Interface edits in a minibinder designed against SarZ

The target was the HTH-type transcriptional regulator SarZ.

Target sequence: MENQDTPKLENQICFPLYVISKEVTGMYRPFLEELDITYPQYLVMMVLWENEGLTVNQIGEKLFLDSGTLTPLLKRLELKSYLERKRKKEDERVVEVFLTEVGRDLQKLACSIPGKMAEKLSLSEDDLLGLKATVDKILNIIENKK

Starting binder sequence: SRKEEVRAAFAALARIIRSDGLTPEEREDARDFLANMRDRFERYGGDDEGELDFILFMLEDFIDDLLRIIRRRAQ

In silico complex, binder last:
Amino acid sequence: MENQDTPKLENQICFPLYVISKEVTGMYRPFLEELDITYPQYLVMMVLWENEGLTVNQIGEKLFLDSGTLTPLLKRLELKSYLERKRKKEDERVVEVFLTEVGRDLQKLACSIPGKMAEKLSLSEDDLLGLKATVDKILNIIENKK
Amino acid sequence: SRKEEVRAAFAALARIIRSDGLTPEEREDARDFLANMRDRFERYGGDDEGELDFILFMLEDFIDDLLRIIRRRAQ
Repeated sequence: MENQDTPKLENQICFPLYVISKEVTGMYRPFLEELDITYPQYLVMMVLWENEGLTVNQIGEKLFLDSGTLTPLLKRLELKSYLERKRKKEDERVVEVFLTEVGRDLQKLACSIPGKMAEKLSLSEDDLLGLKATVDKILNIIENKK
Repeated sequence: SRKEEVRAAFAALARIIRSDGLTPEEREDARDFLANMRDRFERYGGDDEGELDFILFMLEDFIDDLLRIIRRRAQ
């Protein structure tokens, strides 16, 4: 029986998470091409589908993206007519982001994506719920240590 | 290596920026994005494989988006 204290690749958590992150986000690509968006753009749309009128900084906080990275993503989505960026009347330095009707309607097309991903991964609902709970626990630990 | 992939993606985006397929506004936005990713690469990406993967992912997605737009306009 192998010694569990010896570092072995099969016992590592960090390396499989690295692989999973890259491969699973790539699996979204054929579904997101139907929506004419990229995965980072999809993340932005999901934030806005929950709460319109967020500032660029607030979106960045939710997505762990700085403004230099986020602004080009928003400009691309604005050029696609999915959202509009508006300067706040009280403070021109603040940019608020609102969905267009086309951007709101895009959510209807995106509704099938979670089911398609679950099918592609061949995971049961229980497996997905267990994975989500573990991921959330890790994220809470990381956030509390900041 | 991951660094080589990132550098190749920078070169690919730079070529697209120089091409005739973008509007002036799109070209400026792509230049700003490229500059931001290069700055990030110099500050963090050389020391952190997670940052290199993030940079590469963002570059590849941005490039794919631009090429899709250029292809659509050519039709």

All structures and effects on binding described here were computed, and none was tested experimentally.

The first mutant changed binder phenylalanine 57 to lysine and aspartate 64 to histidine. The edits reduced predicted binding relative to the starting design, which remained the template, the best design so far. Phe57 had packed against target Thr25, Tyr39 and Pro40, and Asp64 had formed a salt bridge with target Arg29. The mutant could not be placed reliably on SarZ. A charge on a largely nonpolar patch or the loss of the acid could have been responsible.

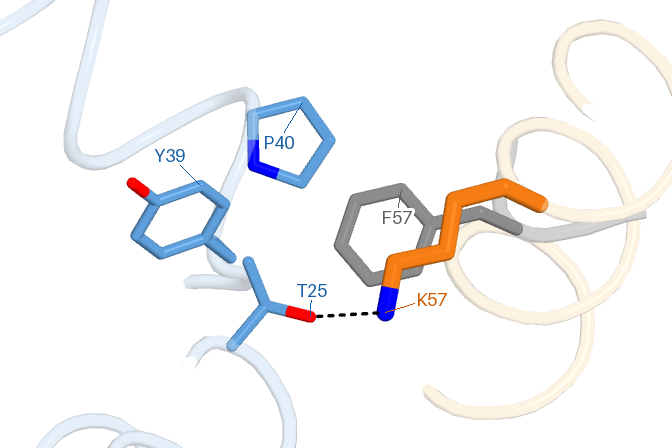
Binder phenylalanine 57 to lysine beside target Thr25, Tyr39 and Pro40, with the old side chain gray, the new one orange and target residues blue. These views use one predicted model apiece and draw its polar contacts as dashes; the discussion ignores those that don't recur across predictions.

After arginine 2 to tyrosine, glutamate 26 to lysine and arginine 40 to valine, modeled binding deteriorated, and the template was kept. Binder Arg2 had hydrogen-bonded to target Tyr18, Arg40 had paired with target Asp66, and Glu26 had only grazed target Arg76 and Leu79. No dependable pose emerged, but valine could not have preserved the ion pair, and lysine may have been repelled by Arg76.

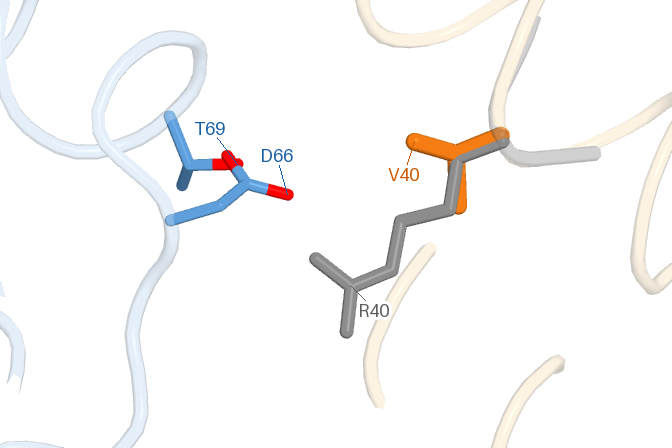
Binder arginine 40 to valine, overlaid on the template's pose, with target Asp66 and Thr69.

The binder bearing asparagine 36 to histidine and aspartate 61 to tyrosine was predicted to engage SarZ far more tightly and became the template. In helix 2, His36 kept the asparagine's packing on target Gly68 and hydrogen bond to Thr69, while adding packing on Thr69 and a hydrogen bond to Asp66. In helix 3, Tyr61 extended the aspartate's contact with target Thr38 and Pro40 to Thr25 and Tyr39. An aromatic ring probably suited this patch better than a carboxylate, although either edit could have supplied the gain.

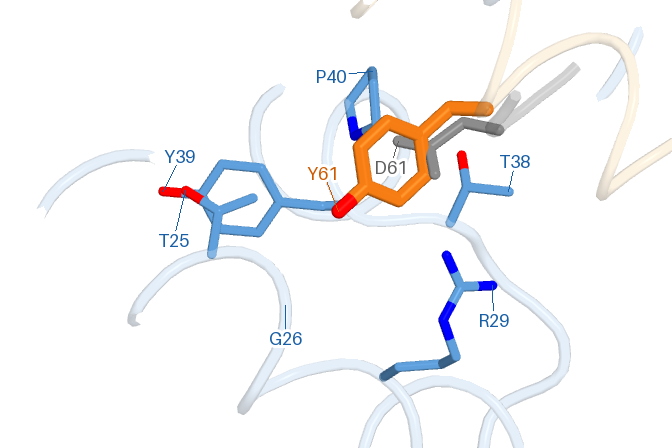
Binder aspartate 61 to tyrosine with target Thr25, Thr38, Tyr39 and Pro40.

Phenylalanine 33 to leucine with aspartate 53 to arginine produced tighter computed binding, and both edits were carried forward. Leu33 rested on target Pro72, as the phenylalanine had. Arg53 still packed on target Tyr18 but lacked the aspartate's hydrogen bond to it, and binder Met58 lost contact with target Leu73. These contacts did not explain the improvement.

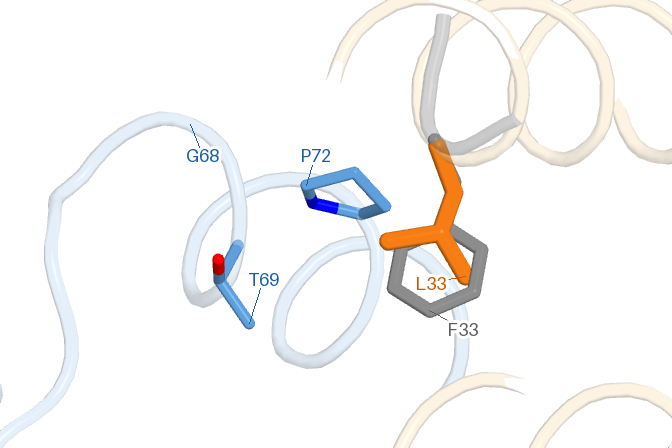
Binder phenylalanine 33 to leucine with target Gly68, Thr69 and Pro72.

Following arginine 40 to glutamine and tyrosine 61 to phenylalanine, the complex showed greatly impaired predicted binding, so neither edit was retained. Gln40 reached target Asp66 through a neutral hydrogen bond in place of the salt bridge. Phe61 preserved the packing on target Thr38, Tyr39 and Pro40 and also touched Thr25. With the ring still in place, the missing positive charge was a plausible cause, but a role for the tyrosine hydroxyl could not be excluded.

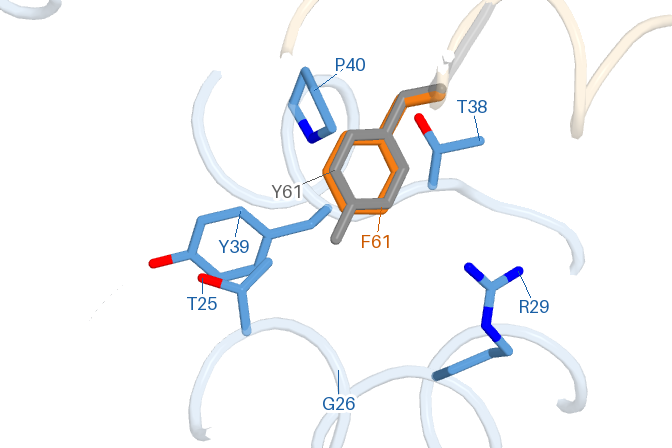
Binder tyrosine 61 to phenylalanine with target Thr25, Thr38, Tyr39 and Pro40.

Changing glutamate 26 to tryptophan, leucine 33 to isoleucine and tyrosine 61 to serine sharply reduced expected binding, and the template stood. The binder's position on the target became uncertain. Serine was probably too small to replace the ring that had covered target Thr38, Tyr39 and Pro40. Branching close to the backbone opposite target Pro72, or added bulk near Arg76 and Leu79, may also have contributed.

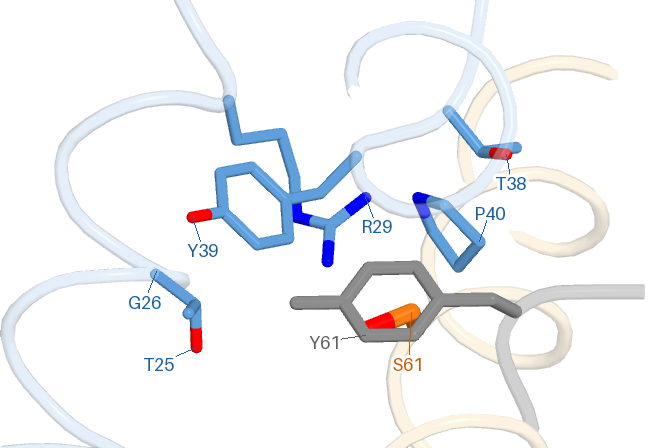
Binder tyrosine 61 to serine with target Thr38, Tyr39 and Pro40.

After glutamate 25 to aspartate, aspartate 29 to glutamate and leucine 33 to glutamine, predicted binding deteriorated greatly, and the edits were dropped. These helix 2 residues had packed on target Leu79, Lys75 and Pro72, respectively, with Asp29 also forming a salt bridge to Lys75. No reliable complex was obtained. Both acids kept their charge, so the suspects were their altered reach and the polar amide introduced opposite the nonpolar proline ring.

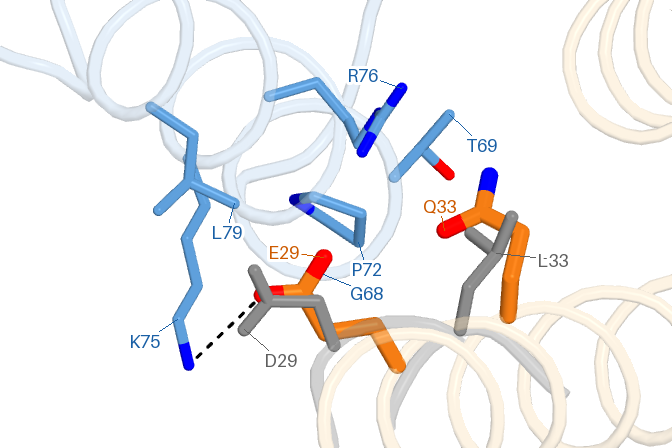
Binder aspartate 29 to glutamate and leucine 33 to glutamine with target Pro72, Lys75 and Leu79.

The mutant bearing phenylalanine 62 to tryptophan, aspartate 64 to glutamate and isoleucine 69 to leucine engaged the target more tightly in the model and replaced the template. Trp62 packed on the same target residues, Pro72 and Arg76, perhaps covering them better with its larger ring. Glu64 exchanged the salt bridge with target Arg29 for packing against it and approached the like charge of target Glu33. Leu69, like its predecessor, scarcely met Arg76. Elsewhere, binder His36 gained packing on target Asp66, and binder Asp29 lost its salt bridge to Lys75. No single change clearly accounted for the gain.

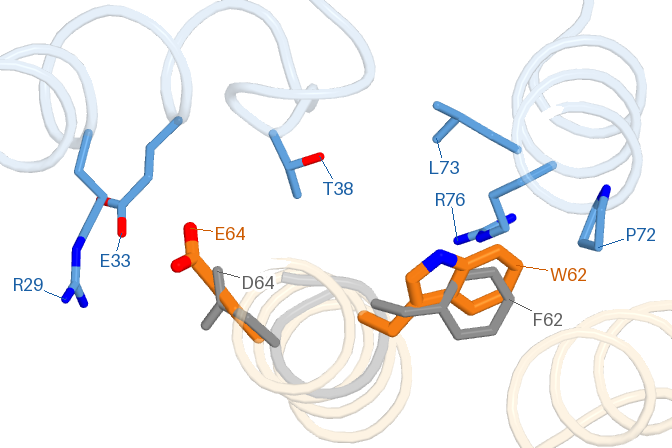
Binder phenylalanine 62 to tryptophan and aspartate 64 to glutamate with target Arg29, Glu33, Pro72 and Arg76.

Histidine 36 to leucine with arginine 53 to isoleucine produced much looser predicted binding and was not adopted. Leu36 touched only target Thr69, giving up the histidine's hydrogen bonds to Asp66 and Thr69 and its packing on Asp66 and Gly68. Binder Met37 also left Thr69, whereas Ile53 still packed on target Tyr18. New contacts from binder Met58 and Trp62 to target Leu73, and from Tyr61 to target Thr25, did not compensate. This suggested that position 36 needed a side chain able to form hydrogen bonds.

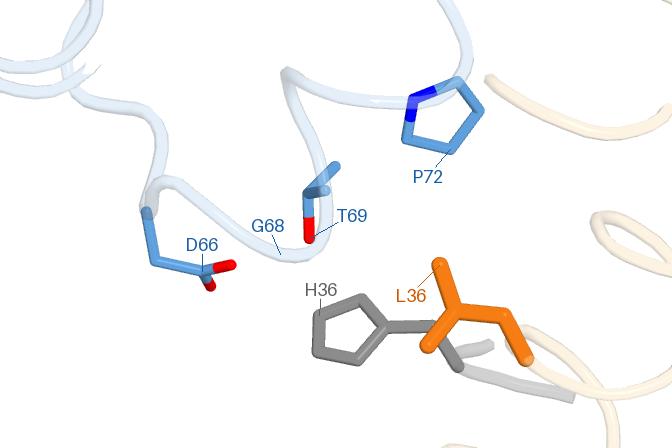
Binder histidine 36 to leucine with target Asp66, Gly68 and Thr69.

Following aspartate 29 to valine and methionine 58 to phenylalanine, the complex showed improved modeled binding, and this mutant became the template. Asp29 had by then only packed on target Lys75, so valine sacrificed no salt bridge and added contact with Pro72. Phe58 retained target Pro40 and Thr69 and also reached Leu65. Binder His36 traded its packing on Asp66 for a hydrogen bond to the backbone of target Thr69. Broader nonpolar contact at either edited position may have helped.

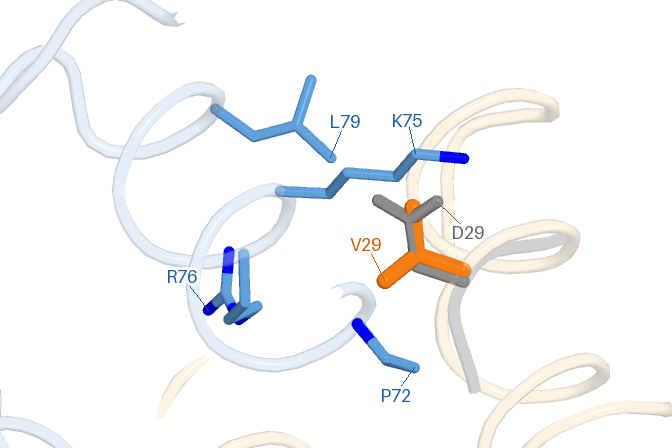
Binder aspartate 29 to valine with target Pro72 and Lys75.

Changing glutamate 25 to valine and phenylalanine 58 to lysine greatly reduced predicted binding, leaving the template in place. Glu25 had lain against target Leu79, and Phe58 against target Pro40, Leu65 and Thr69. The mutant had no well-defined pose. Burying a charge where methionine and phenylalanine had both fitted seemed the likelier problem, although valine is also a poor helix former.

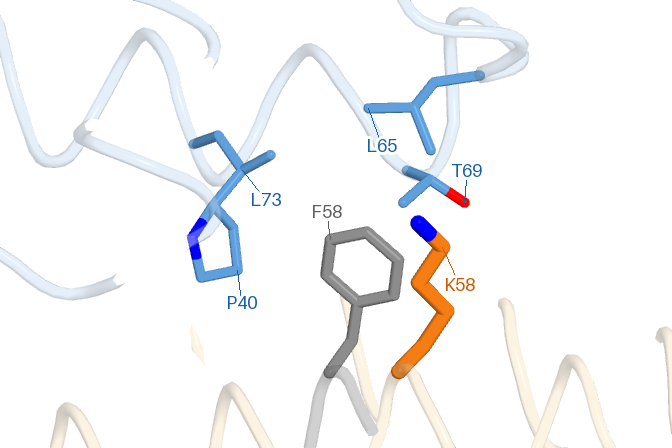
Binder phenylalanine 58 to lysine with target Pro40, Leu65, Thr69 and Leu73.

After glutamate 25 to alanine and phenylalanine 57 to tyrosine, computed binding remained comparable, and the template was not replaced. Ala25 still packed on target Leu79, suggesting that this contact did not require a long acidic side chain. Tyr57 kept target Pro40 but lost Tyr39, and binder Glu64 no longer packed on target Arg29. Both edits appeared tolerated, unless their effects canceled.

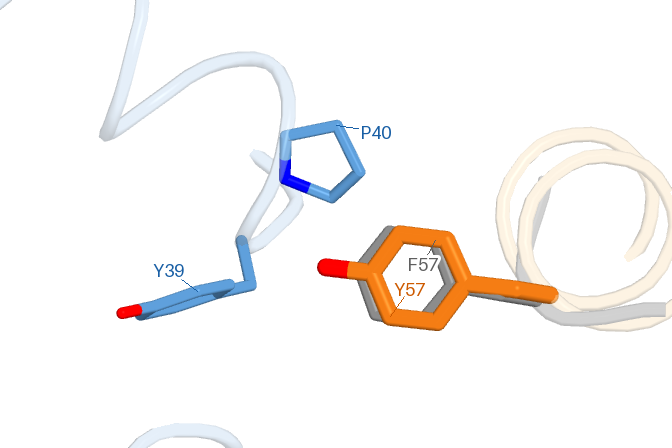
Binder phenylalanine 57 to tyrosine with target Tyr39 and Pro40.

The binder bearing arginine 2 to proline and aspartate 65 to phenylalanine was predicted to engage SarZ far less tightly and was set aside. Arg2 had hydrogen-bonded to target Tyr18. Asp65, despite lying near target Asp36, had packed on Thr38, hydrogen-bonded to Gln41 and formed salt bridges with Arg76 and Lys80. The new arrangement could not be established, but neither replacement could have reproduced those polar side-chain interactions.

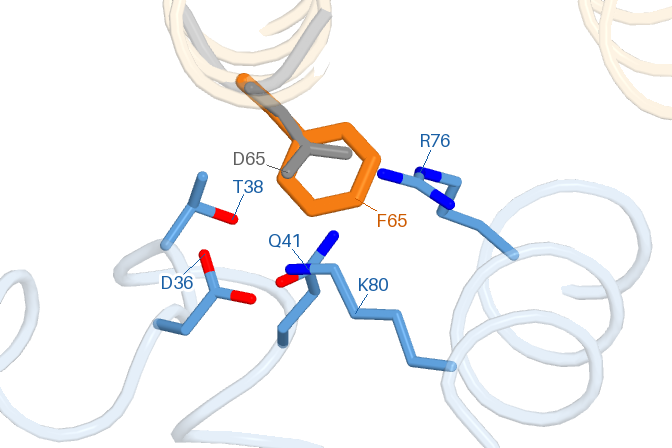
Binder aspartate 65 to phenylalanine, overlaid on the template's pose, with target Asp36, Thr38, Gln41, Arg76 and Lys80.

Phenylalanine 54 to tyrosine, aspartate 65 to tyrosine and arginine 72 to lysine together produced much looser expected binding, and the template was unchanged. Phe54 had packed on target Leu65 and Thr69, and Arg72 had paired with target Asp36. The modeled placement was unreliable. The edits at 54 and 72 were conservative, so the more probable cause was again the removal of the charge facing target Arg76 and Lys80.

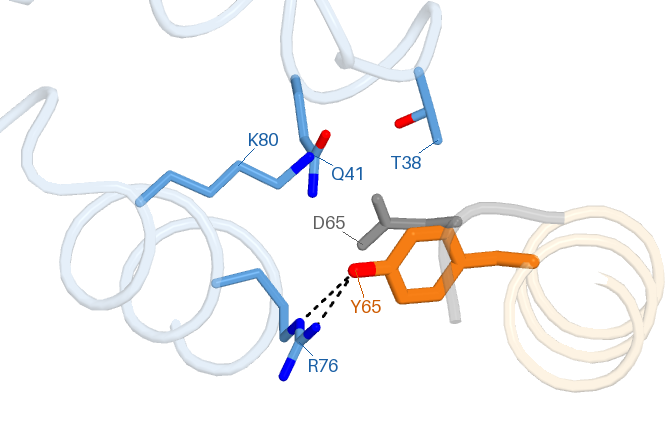
Binder aspartate 65 to tyrosine with target Thr38, Gln41, Arg76 and Lys80.

Following glutamate 26 to arginine and leucine 69 to glutamate, the complex showed severely impaired predicted binding, and both edits were discarded. Whereas Glu26 had been marginal to the interface, Arg26 pressed against target Arg76, bringing like charges together. Glu69 remained peripheral. Binder Asp32 gained a salt bridge to target Lys75 and binder Arg68 a hydrogen bond to the backbone of target Ile37, but His36 lost its backbone bond to Thr69. Repulsion or crowding at Arg76 would fit the earlier lysine and tryptophan mutants too, though position 26 was never changed alone.

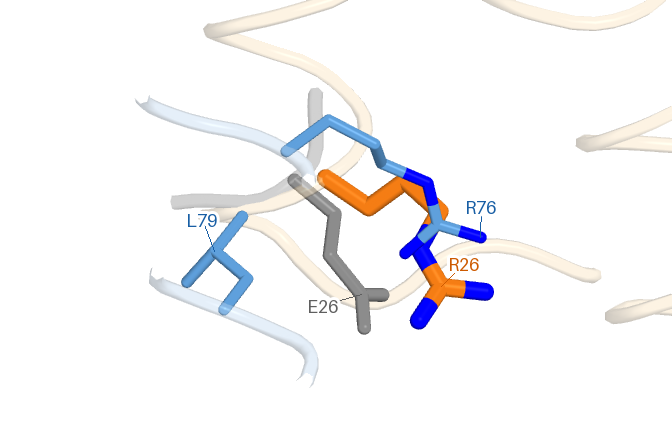
Binder glutamate 26 to arginine with target Arg76 and Leu79.

Changing valine 29 to aspartate, aspartate 65 to threonine and arginine 68 to histidine greatly reduced modeled binding, and the template was retained. Val29 had packed on target Pro72 and Lys75, and Arg68 had packed and formed a salt bridge with target Glu33. No trustworthy pose was found. Earlier templates had accommodated Asp29, which pointed toward the charges lost at 65 and 68. Like the aromatic replacements, the small threonine could not have formed ion pairs with target Arg76 and Lys80.

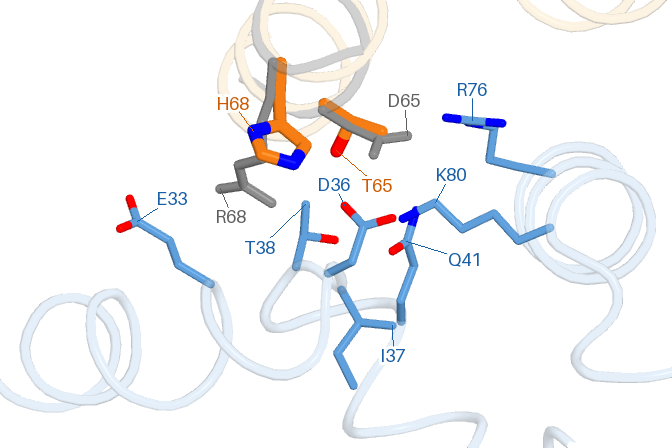
Binder aspartate 65 to threonine and arginine 68 to histidine, overlaid on the template's pose, with target Glu33, Gln41, Arg76 and Lys80.

The best design overall was the template completed by aspartate 29 to valine and methionine 58 to phenylalanine. It also carried Leu33, His36, Arg53, Tyr61, Trp62, Glu64 and Leu69. Its interface was modeled with confidence, and its predicted binding was far better than that of the starting design.

Final binder sequence: SRKEEVRAAFAALARIIRSDGLTPEEREVARDLLAHMRDRFERYGGDDEGELRFILFFLEYWIEDLLRLIRRRAQ

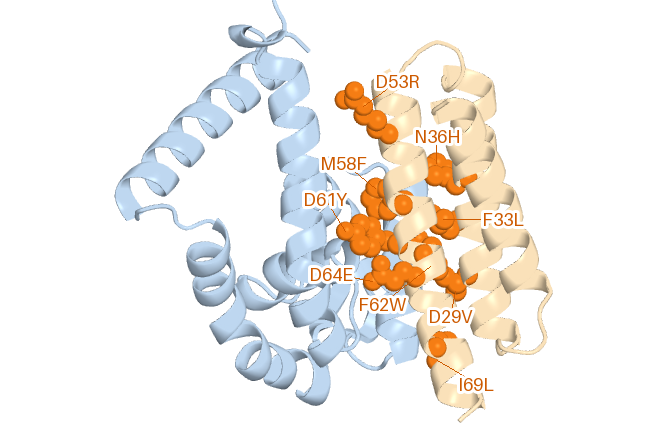
The final complex, with the target pale blue, the binder pale orange and side chains differing from the start shown as orange spheres.

Overall, the predictions favored a nonpolar center bordered by matched polar groups, although combined edits left individual contributions uncertain. On binder helix 3, they favored aromatic residues at 54, 57, 58 and 61 against target Thr38, Tyr39, Pro40, Leu65 and Thr69, and tryptophan at 62 against Pro72 and Arg76. On helix 2, they favored valine at 29 and leucine at 33 over target Pro72, and a hydrogen-bonding histidine at 36 beside Asp66 and Thr69. The preferred charges were binder Asp65 facing target Arg76 and Lys80, with a hydrogen bond to Gln41, and Arg40 facing Asp66. At the rim, binder Glu64, Arg68 and Arg72 paired with target Arg29, Glu33 and Asp36, respectively, in the final model, while Arg2 and Arg53 met target Tyr18.

The predictions disfavored mutants with lysine at binder position 57 or 58, a positive or bulky residue at 26, isoleucine or glutamine at 33, leucine at 36, loss of the tyrosine at 61, or a neutral residue at 40 or 65.